# Editing a nanobody against an Immunity protein 30 domain

Target, an Immunity protein 30 domain-containing protein: MNIKDEIKKLQQNRLLKNEDEVINFEETIGNLLSLKDAKLIKDLCSGFDDSTNNHEVMFGLIHAIEEFEGEEGLLEMAKAIPDMLPHATDWAIILHYRILNDEPSRKLYAQVLNKVNLKAKSTIVMLLKKIKAEDPTRFETFVDQVLSSTK

Starting nanobody (VHH): EVQLLESGGGEVQPGGSLRLSCAASGFSFKYSVLSWYRQAPGKQREWVSTIGWKGSTHYAESVKGRFTISRDNAKNTLYLQMSSLRAEDTAVYYCATAIGGDILRREDEVDYWGQGTLVTVKP

In silico complex, binder last:
Amino acid sequence: MNIKDEIKKLQQNRLLKNEDEVINFEETIGNLLSLKDAKLIKDLCSGFDDSTNNHEVMFGLIHAIEEFEGEEGLLEMAKAIPDMLPHATDWAIILHYRILNDEPSRKLYAQVLNKVNLKAKSTIVMLLKKIKAEDPTRFETFVDQVLSSTK
Amino acid sequence: EVQLLESGGGEVQPGGSLRLSCAASGFSFKYSVLSWYRQAPGKQREWVSTIGWKGSTHYAESVKGRFTISRDNAKNTLYLQMSSLRAEDTAVYYCATAIGGDILRREDEVDYWGQGTLVTVKP
Repeated sequence: MNIKDEIKKLQQNRLLKNEDEVINFEETIGNLLSLKDAKLIKDLCSGFDDSTNNHEVMFGLIHAIEEFEGEEGLLEMAKAIPDMLPHATDWAIILHYRILNDEPSRKLYAQVLNKVNLKAKSTIVMLLKKIKAEDPTRFETFVDQVLSSTK
Repeated sequence: EVQLLESGGGEVQPGGSLRLSCAASGFSFKYSVLSWYRQAPGKQREWVSTIGWKGSTHYAESVKGRFTISRDNAKNTLYLQMSSLRAEDTAVYYCATAIGGDILRREDEVDYWGQGTLVTVKP
């Protein structure tokens, strides 16, 4: 397997314009996921695009990333967030809603934010503050829990 | 301050039509998956239909071809257009939502529920 070719194939098919692109995209996710290497999460994240309406396939990519449990998986995902903007901003927001809704992930994410570079940290803090402002009833407490433990 | 307020229920003859609405406030409607559930007397609440935040639609087999789910993000409103109604469609209909959720087919994934609206299809 040529990993660079698989990553290129993922990116080239991410608009999911027809059934062949969907098949190629999902096959590539499976191939990359089979390597069980959290370092590939950044490359998997390059598969997101706000310009497709194929929610089901994009959630398949979310689930593939979420199979990498624990702090290591969250750390590699967090490192990928700046490169998702602006073409996949909506999917970056969805990933963060899902982290905030999962108590174990929410608790780890403060530690993750203390380990990423300033660009990734500031990008993620901006997204979390947007979520807090839009959904205060449930998410104000969750966002505050994450941010109060970060510097 | 989250509210999901259903309306449009009522009595209808078999073969008739109704349109249900669910007015939403207090949460991010844009990033929410939205669903209709129903509960017939003496039965478990069951999934009816889901619409994803980018508009993909999904239907339970029992309603496919008769019901149409839609959303209006400008009005923060979810709809269910019901046609060719049958006696077995008699139930309380609930709107449900999850923020950041996938396909909302399981009750344990729901973040917020409405209070329900009754649909009665006369025998």

The site is mostly helical. It mixes the target's hydrophobic F59, W91, I93, I94, Y97 and F139 with histidines H55 and H63, acidic D50, D90, E134 and D135, and basic R98 and R138. All three of the nanobody's binding loops, CDR1, CDR2 and CDR3, reach it. Numbering runs sequentially along each chain and follows no antibody scheme.

Each round compares an edit with the incumbent, the best design so far. All structures and binding effects here are computed predictions, not laboratory measurements.

## Round 1: Y31L

What is Y31L expected to do to binding?

Result: Little or nothing, so the incumbent stays. In CDR1, Y31 hydrogen bonds to target D90 and lies against I93, I94 and Y97. Leucine keeps much of that packing but loses the bond and the I94 contact. Other contacts shift too, and new hydrogen bonds from binder S56 may help compensate.

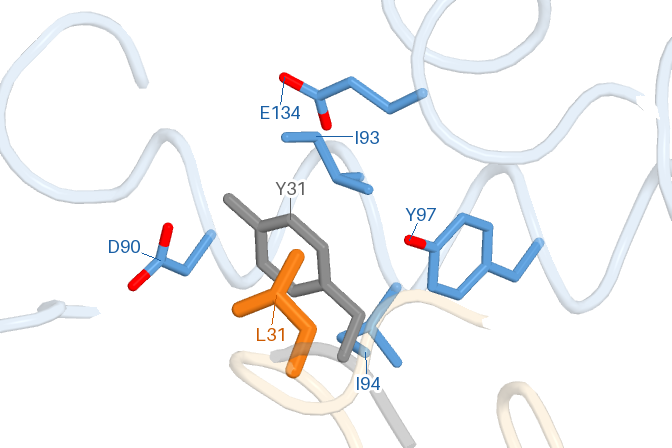
Y31L, with the old side chain gray, the new one orange, and target D90, I93, I94 and Y97 blue. Here and below, any dashes link polar atoms that lie close in one sampled model; the text counts only contacts that most of the models share.

## Round 2: Y31E

Does the Y31E variant lose affinity?

Result: Yes, the predicted loss is large, and Y31 stays. The model can no longer place the binder reliably. Since leucine is tolerated, the likely problem is a negative charge against the target's hydrophobic I93 and I94, beside acidic D90.

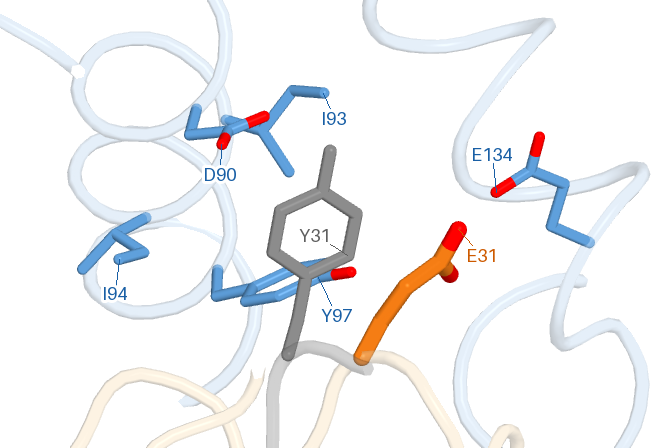
Y31E beside target D90, I93, I94 and Y97.

## Round 3: D111N

Would you keep D111N or drop it?

Result: Either way, predicted binding hardly shifts, and the incumbent stands. In CDR3, D111 forms a salt bridge with target R138. Neutral asparagine still rests against that arginine, suggesting the charge pairing adds little.

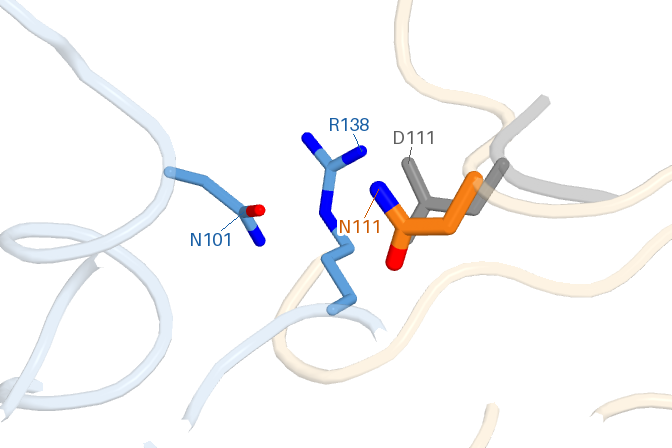
D111N with target N101 and R138.

## Round 4: K54L

How does K54L rate as an edit?

Result: Very harmful to predicted binding, so it is dropped. In CDR2, K54 hydrogen bonds to the backbone of target D50. Leucine cannot donate that bond and instead touches target N53 and W91, apparently a poor trade in this acidic neighborhood.

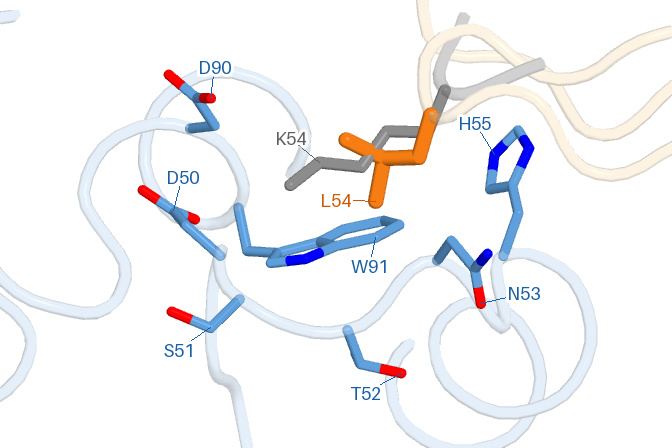
K54L near target D50, N53, D90 and W91.

## Round 5: I99R

Would you regret ordering I99R?

Result: Probably, as modelled binding gets much worse, and I99 stays. This CDR3 isoleucine nestles against target Y97 and F139 while its backbone hydrogen bonds to N101. Arginine yields no dependable binding arrangement, plausibly because a long, charged side chain fits badly against those rings.

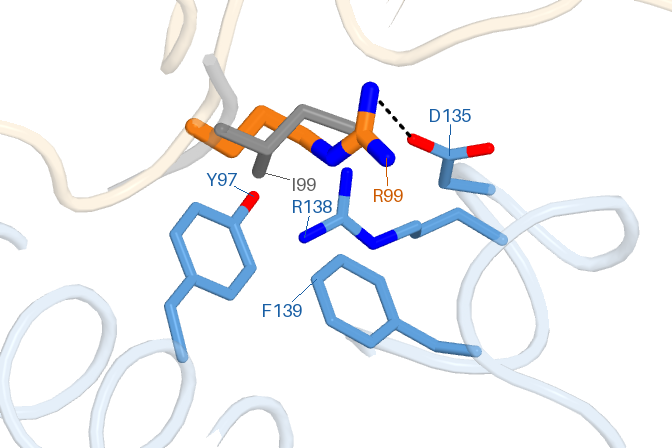
I99R among target Y97, D135, R138 and F139.

## Round 6: K54N

Does K54N improve binding, or is it a liability?

Result: It is a predicted liability, and lysine stays. Asparagine gives up the bond to the target's D50 backbone and leans on H55. Being polar may make it less costly than leucine, but both results suggest that lysine's reach and positive charge matter.

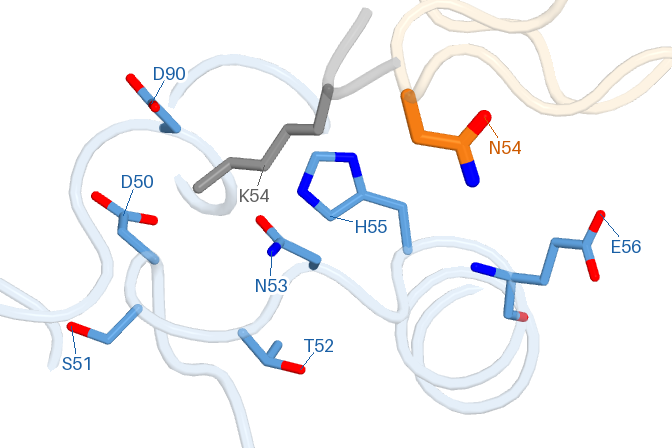
K54N near target D50, H55 and D90.

## Round 7: D102A

What effect should we expect from D102A?

Result: Binding is expected to fall sharply, so the edit is discarded. In CDR3, D102 sits against target F59 and hydrogen bonds to H63. Alanine has no group to make that bond, and the complex becomes uncertain, hinting that aspartate anchors the loop.

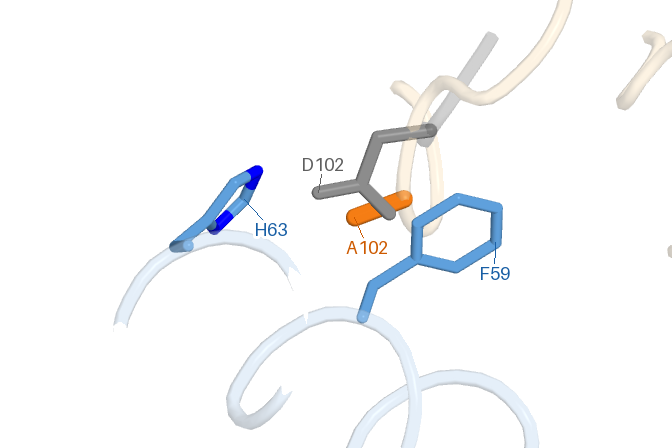
D102A with target F59 and H63.

## Round 8: W53R

Does W53R cost affinity?

Result: Yes, a great deal in the prediction, so the incumbent holds. In CDR2, W53 fits among target H55, D90, W91 and I94. With arginine, no convincing docked structure emerges. Although it could in principle pair with D90, this pocket seems to need a hydrophobic ring.

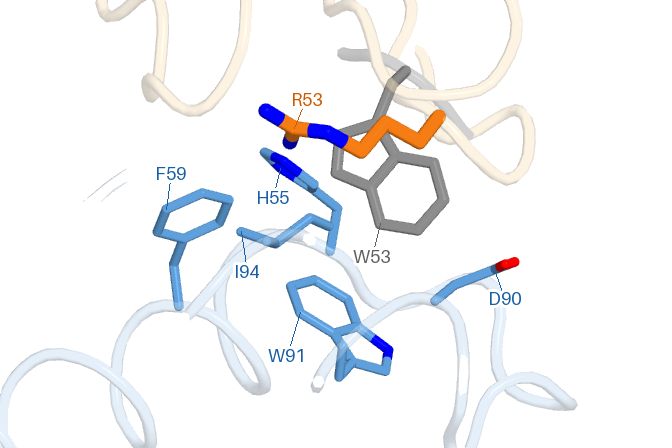
W53R among target H55, D90, W91 and I94.

## Round 9: D102M

Is D102M one to keep or to drop?

Result: Drop it, because predicted binding suffers badly. Methionine retains contact with target F59 and reaches H55 and E56, but loses the H63 hydrogen bond. Together with the alanine result, this suggests that added bulk cannot replace the polar interaction.

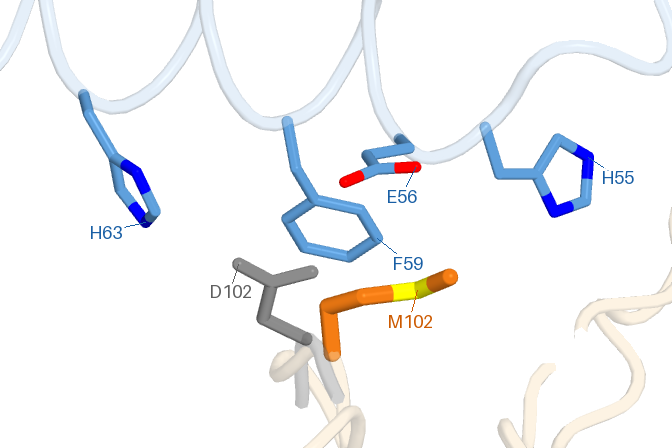
D102M beside target H55, E56, F59 and H63.

## Round 10: S28I

How would you rate S28I?

Result: Most likely harmful, by the prediction, so it is left behind. In CDR1, S28 hydrogen bonds through its backbone to target D135. Isoleucine touches target E134 and D135 without that bond, and binder K30 loses its salt bridge to target D90. A greasy side chain probably suits this acidic patch poorly.

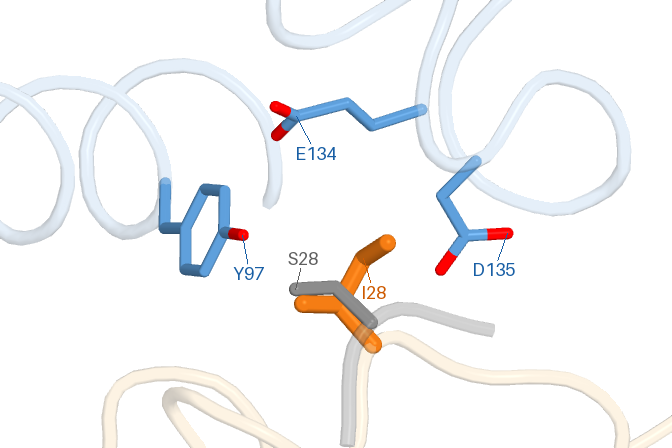
S28I with target Y97, E134 and D135.

## Round 11: R106S

Is R106S an order you would regret?

Result: Not really, since computed binding is about the same, and the incumbent remains. Neither arginine nor serine makes lasting contact with the target from this CDR3 position, which may explain the indifference.

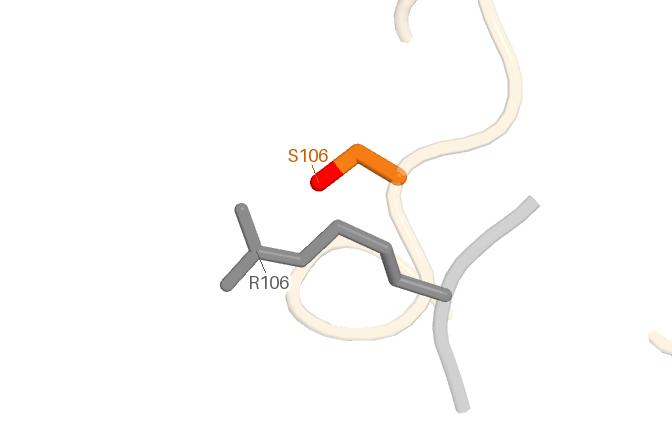
R106S, with no target residue close enough to draw.

## Round 12: W53F

Is W53F an improvement or a liability?

Result: It improves predicted binding and joins the incumbent. Phenylalanine meets the same target residues as tryptophan: H55, D90, W91 and I94. Elsewhere, binder S28 settles against target D135, while binder K30 loses its D90 salt bridge and binder V2 leaves target T137. The smaller ring may fit more comfortably, though the contacts do not clearly explain the gain.

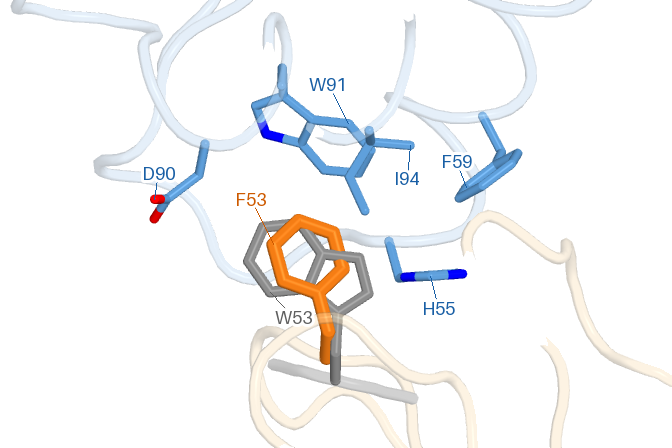
W53F among target H55, D90, W91 and I94.

## Round 13: S28R

What is the expected effect of adding S28R?

Result: It is expected to enhance binding, making W53F+S28R the incumbent. Arginine preserves the backbone bond to target D135 and adds a salt bridge to E134, while binder K30 regains its bridge to target D90. Compared with isoleucine, a positive charge appears to be a much better match for this acidic patch.

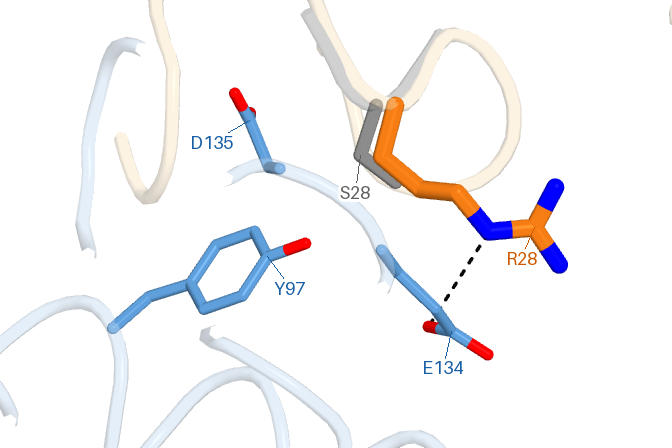
S28R with target Y97, E134 and D135.

## Round 14: K30Y

Does the K30Y variant give up affinity?

Result: No, it gains predicted affinity, and the edit is carried forward. In CDR1, lysine's salt bridge to target D90 gives way to a tyrosine that both hydrogen bonds to D90 and lies against it. Binder F53 also regains contact with D90. The salt bridge comes and goes in earlier rounds, so tyrosine may be the steadier partner.

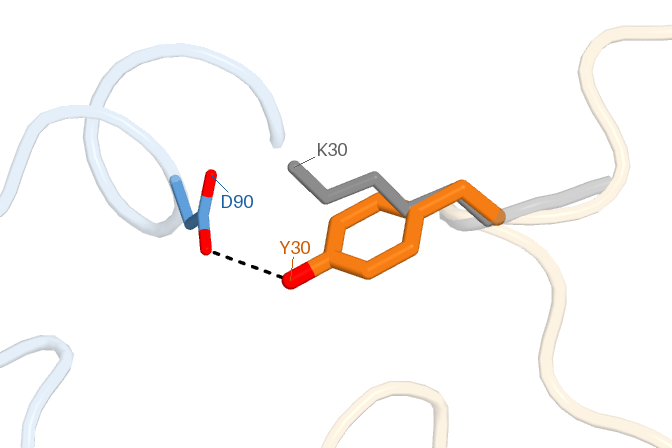
K30Y beside target D90.

## Round 15: V33A

Should V33A be kept or dropped?

Result: Dropped, as modelled binding is far weaker. In CDR1, V33 only grazes target H55, and alanine has no consistent target contact. Binder I99 also loses its backbone bond to target N101. The direct contact seems too slight to explain the drop, so valine may help support the loops.

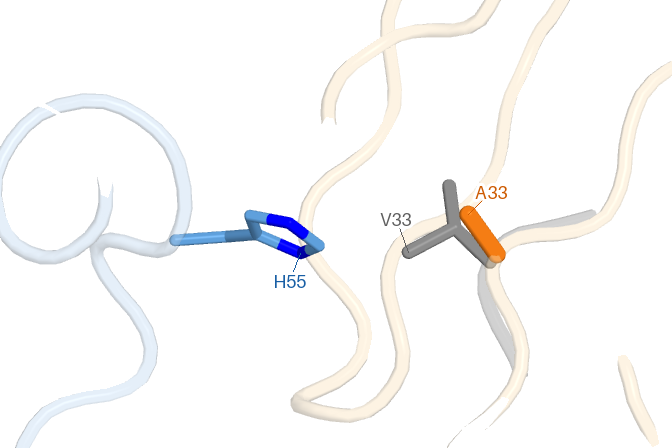
V33A near target H55.

## Round 16: V33R

How does V33R rate for binding?

Result: Very harmful in the prediction, so valine stays. Arginine makes fuller contact with target H55, and binder H58 touches target E56, so the contacts do not explain the loss. With both a smaller and a larger, charged replacement faring badly, the position may need valine's compact, branched shape.

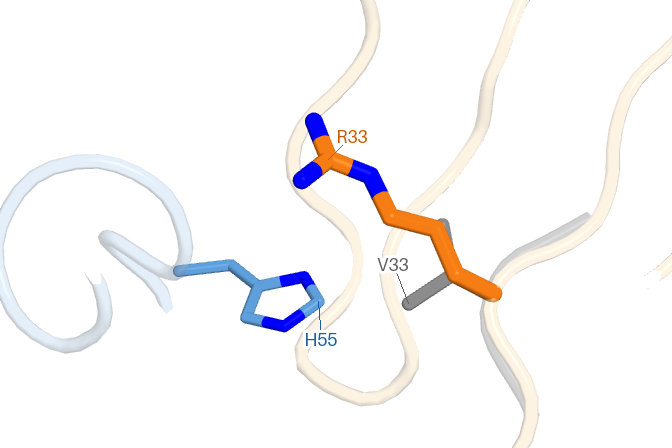
V33R near target H55.

## What this target wants

The best design is S28R+K30Y+W53F, with a confidently modelled interface and far better predicted binding than the start.

Final sequence: EVQLLESGGGEVQPGGSLRLSCAASGFRFYYSVLSWYRQAPGKQREWVSTIGFKGSTHYAESVKGRFTISRDNAKNTLYLQMSSLRAEDTAVYYCATAIGGDILRREDEVDYWGQGTLVTVKP

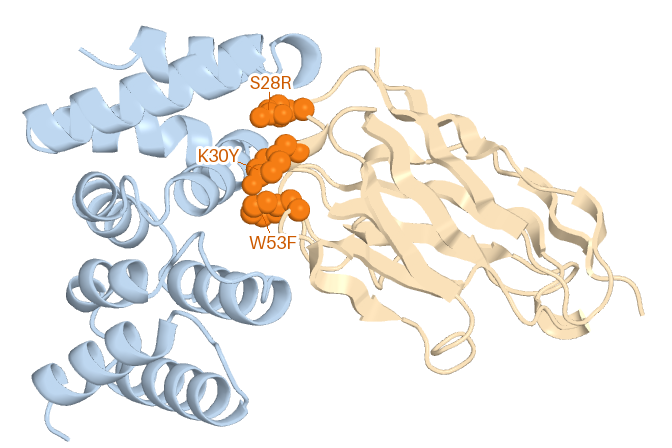
The final complex, with the target pale blue, the binder pale orange, and the side chains changed by S28R+K30Y+W53F as orange spheres.

The predictions favor a hydrophobic center. Binder position 53 does best with phenylalanine against target H55, W91 and I94. Position 31 takes tyrosine or leucine against target I93 and Y97, and position 99 suits isoleucine against target Y97 and F139. Valine is worth keeping at 33 despite its slight contact.

Around that center, they favor matched polar partners: arginine at 28 for target E134, tyrosine at 30 for target D90, and aspartate at 102 for target H63. Lysine at 54 bonds to the target's D50 backbone and, in the final model, also forms a salt bridge with D90. The charges at binder 106 and 111 appear dispensable.

The predictions argue against glutamate at binder 31, arginine at 33, 53 or 99, and trading the hydrogen bonds at 28, 54 or 102 for packing alone.